Interviewer: The target is a SnoaL-like domain protein from Actinomycetes: MDLVERIAKHRRMAESYRDKYVLQKVQEGESYDEWEFADDAVYTSPYFVADQELVLKDVATHWDTAATIEAKAYGVVFPDWKPVDFKVWPAENGFVQRYRWEGTNVNTGKTMGFYSISFVDTDDDCRIVHWSTYVNDDEYGPFLEAAIGARGPFHGDEYMQALARHFEKHGITL

The starting nanobody is: DVQLVESGGGLVQPGGSLRLSCAASESTPLPSVMAWYRQGPGEQRELVAVIFSGGAAIYADSVKGRFTISRDNAKNMVYLLMSNLRPEDTAVYYCNRFRGRPWGQGTQVTVSS

Folding the sequences together gives this model.
């Protein structure tokens, strides 16, 4: 695959993630097979799973949590939270993507926002080998405290425990 | 991937109770997020309950207050205690990591008078 084709494919991969998980445009039951993961692909996030590497194919601890659980958890305080900007920088060895997120706290009327940035590395066959996600605590920390009563960085299972406690506190169900 | 085997299903009267078990086939620790699913006759498979490694749990609305998911990390076991069972709870129940594949054989629960 030549450089032009690699860059175009990396852009399409980022846009598929945007459409499927961020904008929720993908119908239930559609595959994520347009995301080709290497067998040993890893996920890292200094804020959400500090000092850990997760198996990327096992997205249950982060990816599926975000797509399935986070929207309900954050939506109690920030029912209008949404991406307001998306940018992608495709490159030869993968892509970088950045989202601006915003929501209005229903209890205070304050609009809060933060960036999230993902670096995605690919191999020679454009399979994902490493997905890493970064946020700034000065922006995201206050949002999380308001949204779920906890703030990172999170170690081990702490983020998931905070989400589950928030569900219990507010009687939220799946 | 960890191989998981469901057991404990059976025939039970309405209002009865059952405890389902999920055993890992290896000595490796259970995944950090485990779940029970079910598929009723002619229905799509649905999520019933989720449990995190620290023991916190989240339930589907249809089972909240009647079912309890639990885990024993030392024994690599996940359980689903089902109480006050109803005919609509009749399904094949599956244990897996949250959104994991492939599916096991499941265990049949039939609630019938």
């Amino acid at each position: 695959m030549d450089l032009v084709e690699r860059i175009a494919k990396h852009r399409r991969m980022a846009e598929s993630y945007r459409d499927k998980y961020v904008l929720q445009k993908v119908q239930e039951g559609e595959s994520y097979d347009e995301w080709e993961f290497a067998d040993d692909a890893v996920y890292t996030s200094p804020y959400f799973v500090a000092d850990q590497e997760l198996v990327l194919k096992d997205v249950a601890t982060h990816w599926d949590t975000a797509a399935t659980i986070e929207a309900k958890a954050y939506g109690v305080v920030f029912p209008d939270w949404k991406p307001v900007d998306f940018k992608v920088w495709p490159a030869e060895n993968g892509f970088v993507q950045r989202y601006r997120w915003e929501g209005t706290n229903v209890n205070t009327g304050k609009t809060m926002g933060f960036y999230s940035i993902s670096f995605v590395d690919t191999d020679d066959d454009c399979r994902i080998v490493h997905w890493s996600t970064y946020v700034n605590d000065d922006e995201y920390g206050p949002f999380l405290e308001a949204a779920i009563g906890a703030r990172g960085p999170f170690h081990g299972d702490e983020y998931m425990q905070a989400l589950a406690r928030h569900f219990e506190k507010h009687g939220i169900t799946l | 991937d960890v191989q998981l085997v469901e057991s404990g299903g059976g025939l039970v009267q309405p209002g009865g109770s059952l405890r389902l078990s999920c055993a890992a086939s290896e000595s490796t620790p259970l995944p950090s997020v485990m779940a029970w699913y079910r598929q009723g006759p002619g229905e799509q498979r649905e999520l019933v309950a989720v449990i995190f490694s620290g023991g916190a749990a989240i339930y589907a609305d249809s089972v909240k207050g009647r079912f309890t998911i639990s885990r024993d990390n030392a024994k690599n076991m996940v359980y689903l205690l089902m109480s006050n069972l109803r005919p609509e709870d009749t399904a094949v129940y599956y244990c897996n990591r949250f959104r994991g594949r492939p599916w096991g054989q499941g265990t049949q629960v039939t609630v019938s008078s």

All structures and binding effects here come from computation rather than measurement.

With each chain numbered sequentially, what does the binder edit F52W do?

Designer: F52, in CDR2, rests against the target's helical M160 and A164. The edit is predicted to be harmful. No reliable pose emerges, so I can only infer that this parent accommodates the larger ring poorly.

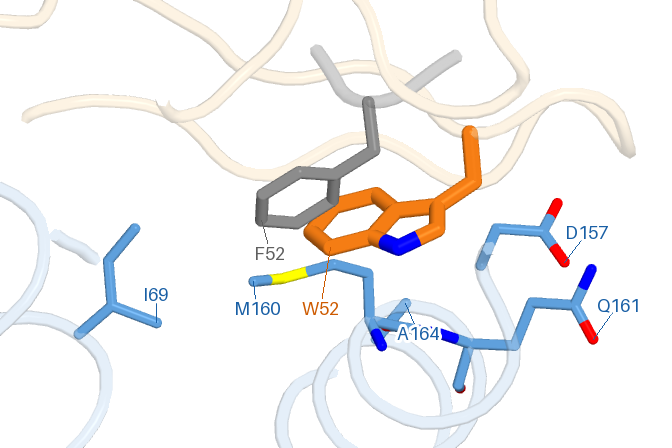
F52W is shown with the old side chain gray, the new one orange, and target residues including M160 and A164 blue. Each close-up shows one of several predicted models, with close polar atoms joined by dashes; the text counts only contacts that most of the models share.

Interviewer: What about F98P, in CDR3?

Designer: F98 lies against target T68 and I69. Proline is predicted to be helpful and joins the parent. It only grazes target T61 and T65, but the binder's G54 backbone gains a hydrogen bond to target Q161. Perhaps a smaller, stiffer residue lets the whole binder settle differently.

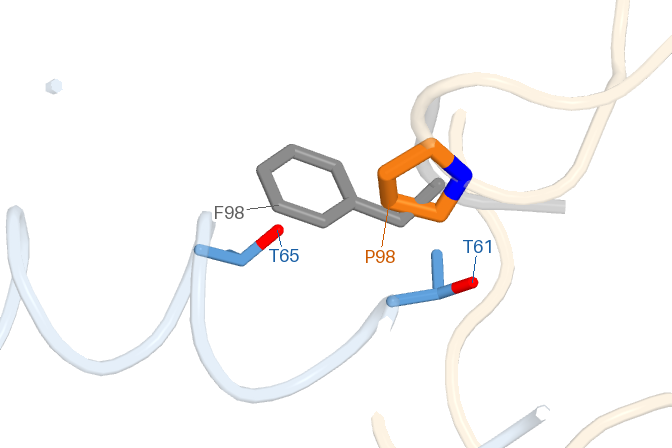
F98P appears near target T61 and T65, with the old binder laid onto the new pose.

Interviewer: And A56L+R97K?

Designer: A56 in CDR2 contacts target M160 and Q161, while R97 in CDR3 forms a salt bridge with target D58. The pair is predicted to be very harmful, leaving no dependable pose. Leucine may crowd the helix, or lysine may miss arginine's reach.

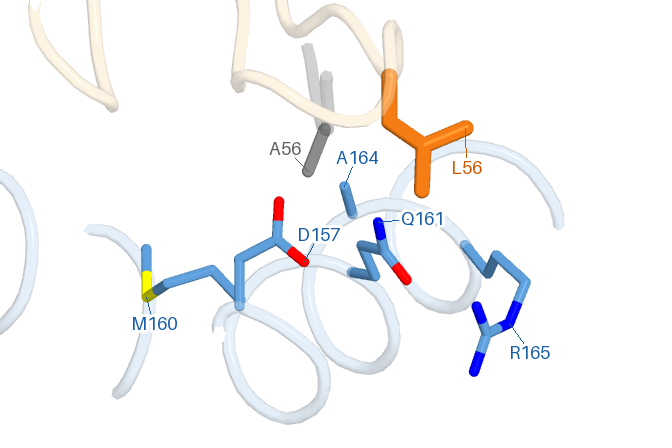
A56L is shown beside target M160, Q161 and A164.

Interviewer: How does Y59H fare?

Designer: Y59, in CDR2, makes a backbone-to-backbone hydrogen bond with the target's terminal L174. Histidine is predicted to be harmful. That bond survives, so the contacts don't explain the loss.

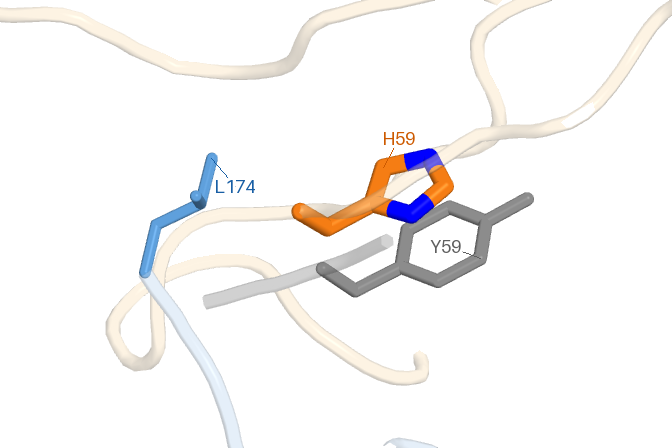
Y59H is shown beside target L174.

Interviewer: What happens with A57S+I58F, both in CDR2?

Designer: A57 brushes target A164, and I58 meets target I69, A164, F167 and L174. This round is predicted to be very helpful and gives the new parent. S57 still just brushes A164, whereas F58 keeps isoleucine's partners and adds target M160 and L163. Binder S32 also gains hydrogen bonds to target D58 and H62. The ring probably fills the hydrophobic patch better, though this round cannot separate the edits.

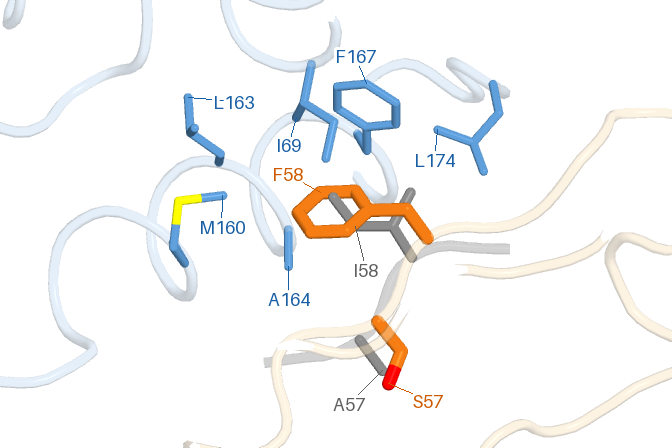
A57S+I58F is shown among target I69, M160, L163, A164, F167 and L174.

Interviewer: What about F58I+P98F?

Designer: F58 occupies that patch, and P98 leans on target T61. Restoring both starting residues is predicted to be very harmful. I58 loses target M160 and L163, F98 meets target T61, D64 and T65, and the hydrogen bonds to target H62 and Q161 disappear. Either reversal could be unsettling the fit.

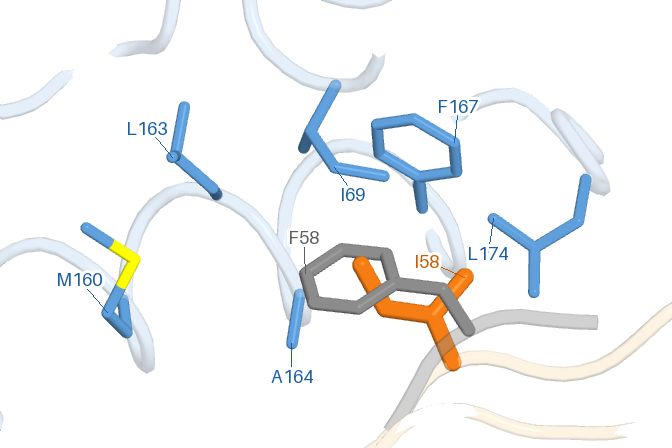
F58I is shown with target residues including M160 and L163.

Interviewer: And F58G alone?

Designer: The parent's ring spans the target patch from I69 to L174. Glycine is predicted to be very harmful, and the binder cannot be placed with confidence. This edit isolates position 58, suggesting that its side chain is a hydrophobic anchor.

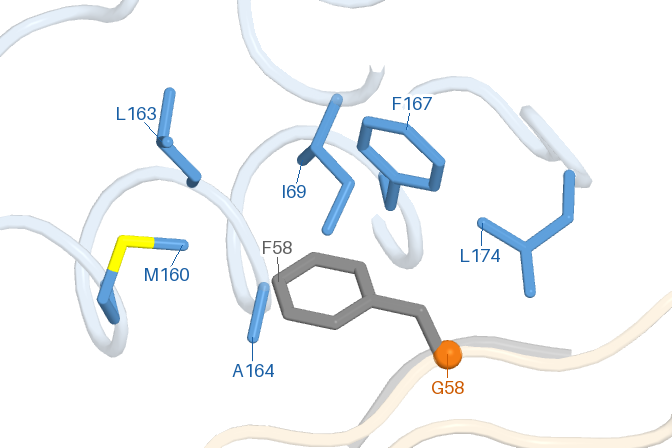
F58G is laid onto the parent's pose near target I69, M160 and F167.

Interviewer: What does P31Q+Y59N do?

Designer: P31, in CDR1, skims target D58, and Y59 has its backbone bond to target L174. The pair is predicted to be harmless but no better, so the parent stays. Both contacts persist, and other binder residues pick up target T65, G171 and T173. A backbone bond can survive a side-chain swap, though histidine's result warns that not every swap is equal.

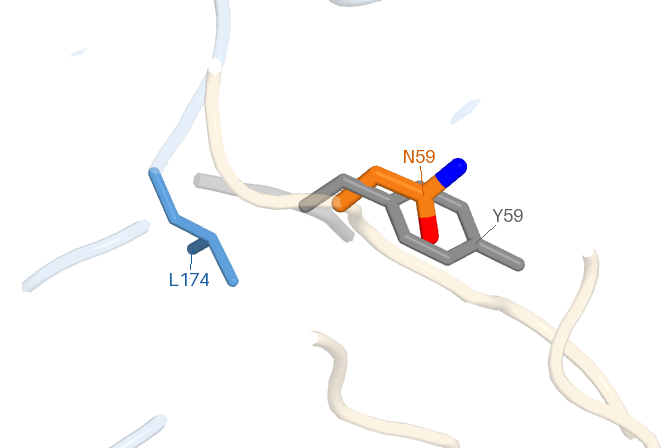
Y59N is shown next to target L174.

Interviewer: How about S32Y+F52M?

Designer: S32, in CDR1, hydrogen-bonds to target D58 and H62, while F52 now nestles among target H62, T65, A66, I69 and M160. The combination is predicted to be neutral and isn't kept. Y32 rests on H62, and M52 retains only M160. Tyrosine's packing might offset the losses, but the contacts leave that unclear.

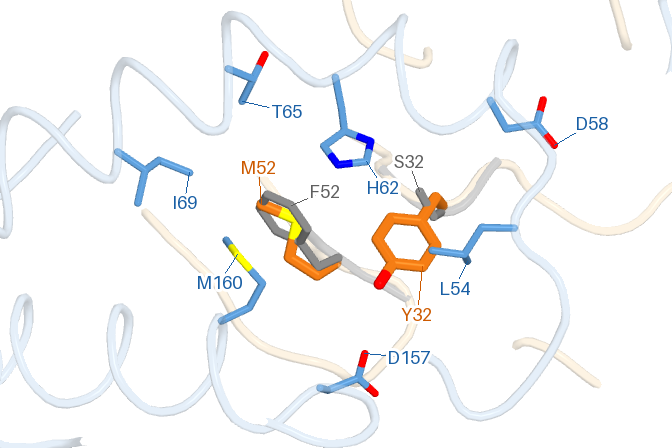
S32Y+F52M appears with target residues including D58, H62 and M160.

Interviewer: And S32K+F58I?

Designer: S32 has those same hydrogen bonds, and F58 fills the hydrophobic patch. Together the edits are predicted to be very harmful. K32 touches target L54 instead, I58 again loses target M160 and L163, and the bond to target Q161 goes. That fits a preference for the ring at 58, although lysine may contribute.

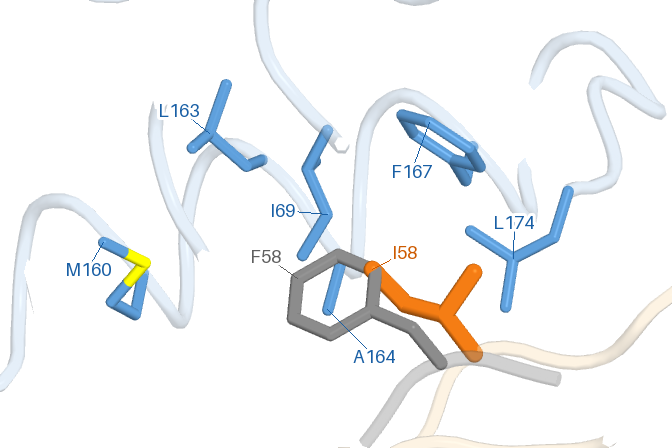
F58I is shown against target I69, M160, L163 and F167.

Interviewer: What comes of F52I+R99I?

Designer: F52 sits between the target's H62 helix and M160. R99, in CDR3, contacts target V26 and E30 and forms a salt bridge with D64. This pair is predicted to be harmful. I52 touches target M160 and Q161, while I99 moves to target Y21, W35 and A60, bonding to A60's backbone. Those gains apparently don't repay the lost ring contacts, salt bridge and binder S32 hydrogen bonds.

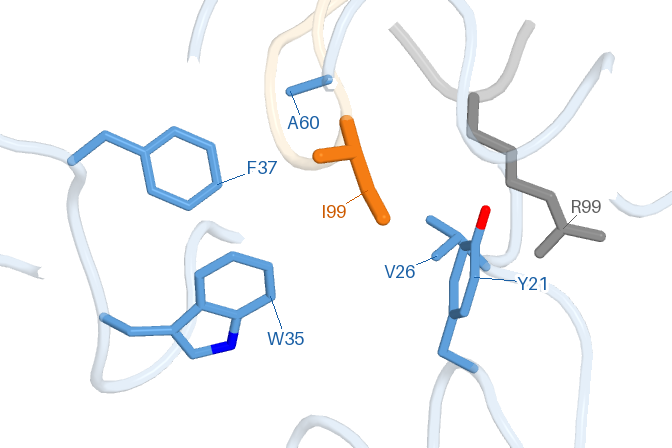
R99I appears near target Y21, W35 and A60, with the old binder laid onto the new pose.

Interviewer: What about F52Q+Y59I?

Designer: F52 occupies the same site, and Y59 holds target L174 through its backbone. The round is predicted to be very harmful, with no trustworthy pose. Polar glutamine may suit that largely hydrophobic site poorly, but isoleucine could share the blame.

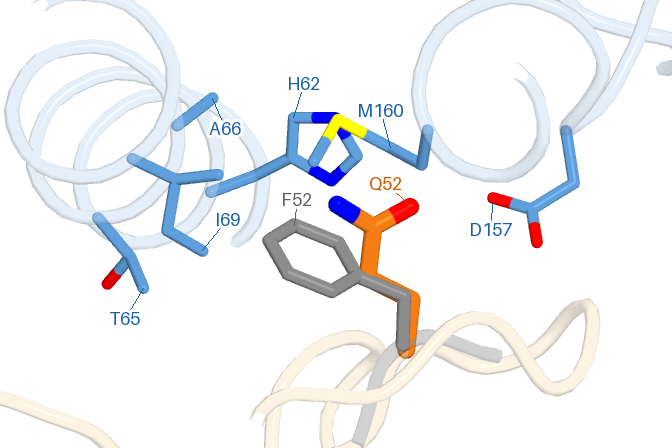
F52Q is laid onto the parent's pose near target H62, I69 and M160.

Interviewer: And T28Q+F52W?

Designer: T28, in CDR1, has no lasting target contact, and F52 touches target H62, T65, A66, I69 and M160. The pair is predicted to be helpful and is carried forward. Q28 remains free, and W52 keeps all those partners except T65. Binder R97 gains a salt bridge to target D58, and P98 meets target H62, which loses its bond to binder S32. Tryptophan was unfavorable in the starting design, so the intervening edits may have made room for it, though Q28 could also matter.

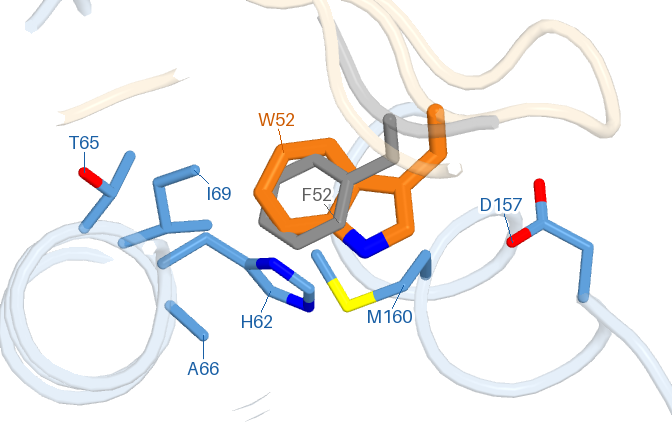
F52W is shown among target H62, A66, I69 and M160.

Interviewer: How does G55H fare?

Designer: G55, in CDR2, lightly touches target D157 and Q161. Histidine is predicted to be very harmful, and no convincing pose remains. The loop may need glycine's small size or its unusual backbone angles.

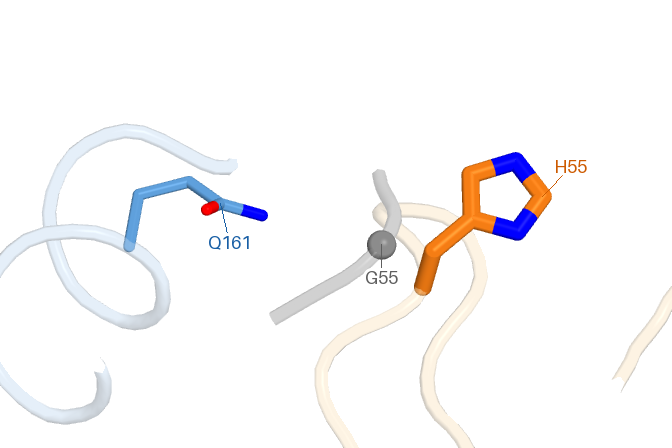
G55H is shown beside target Q161.

Interviewer: What does G54I+A56S do?

Designer: G54's backbone bonds to target Q161, and A56 lies against target M160 and Q161. These edits are predicted to be very harmful, leaving the placement uncertain. Branched isoleucine could distort the turn, or serine could weaken a snug nonpolar contact.

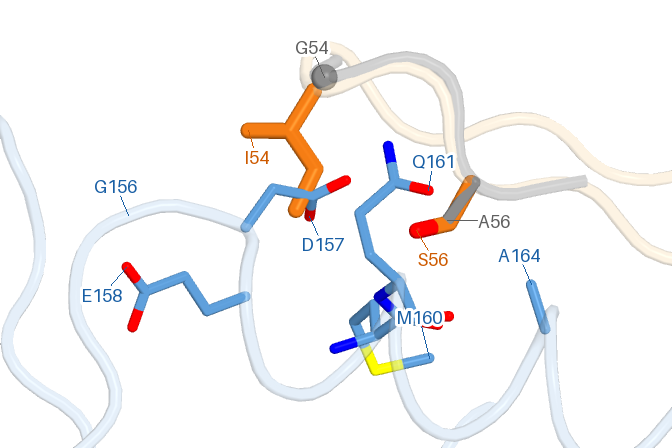
G54I+A56S is laid onto the parent's pose near target D157, M160 and Q161.

Interviewer: And S32R?

Designer: S32 now hydrogen-bonds only to target D58. Arginine is predicted to be harmless, without improving on the parent, which stays. It reaches target L54 and bonds to H62, while binder S53 gains a bond to target D157. This looks like an even trade.

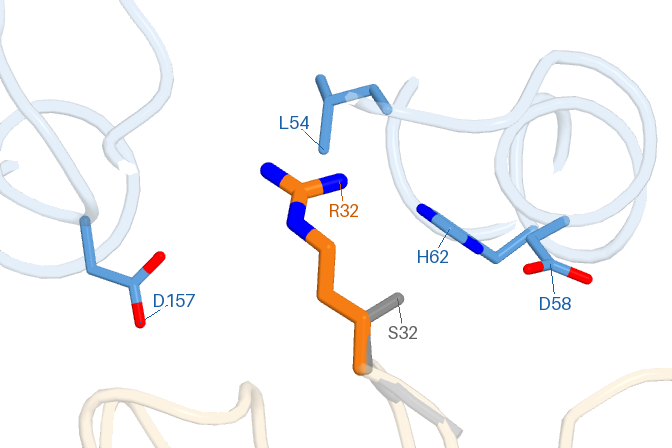
S32R is shown with target L54, D58, H62 and D157.

Interviewer: What about W52M+R99N?

Designer: W52 contacts target H62, A66, I69 and M160, and R99 pairs with target D64. The combination is predicted to be harmful. M52 keeps only M160, N99 merely grazes target E28 and D64, and binder K64 loses its salt bridge to target E168. Methionine was tolerated in an earlier pair, so the lost charge may matter, but so may giving up tryptophan.

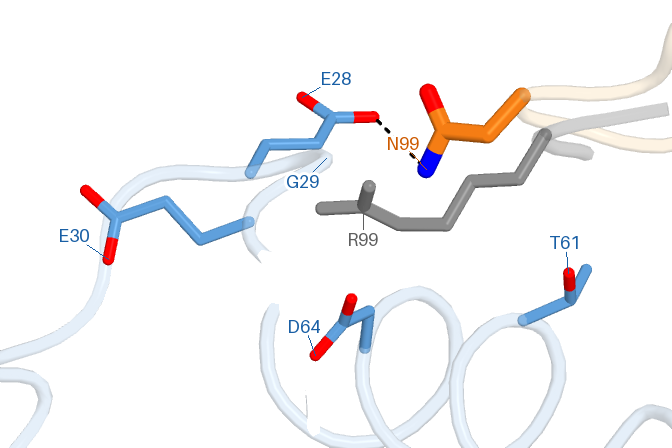
R99N is shown near target E28, E30 and D64.

Interviewer: Which design comes out best?

Designer: The one carrying T28Q+F52W+A57S+I58F+F98P is predicted to be far better than the start, with a confidently modelled interface: DVQLVESGGGLVQPGGSLRLSCAASESQPLPSVMAWYRQGPGEQRELVAVIWSGGASFYADSVKGRFTISRDNAKNMVYLLMSNLRPEDTAVYYCNRPRGRPWGQGTQVTVSS

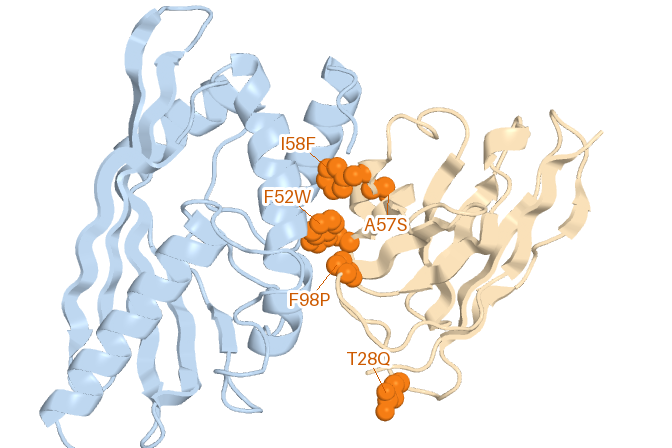
The whole complex shows the target in pale blue and the binder in pale orange, with side chains changed from the start as orange spheres.

Interviewer: What does this target want from a binder?

Designer: The predictions favor an aromatic core in CDR2. Binder F58 covers target I69, M160, L163, A164, F167 and L174, while W52 lies between target H62 and M160, though tryptophan's benefit appears only in a later parent and alongside T28Q. In CDR3, proline is favored over phenylalanine at 98.

Around that core, binder R97, R99 and framework K64 offer positive charges to target D58, D64 and E168, respectively, and the backbones of binder G54 and Y59 bond to target Q161 and L174. Binder position 32 tolerates some variety.

The predictions favor keeping binder G54, G55 and A56 small, and disfavor losing the ring at 58 or placing histidine at 59. More tentatively, since the evidence comes from paired edits, they argue against glutamine at 52 and against removing the charge at 99.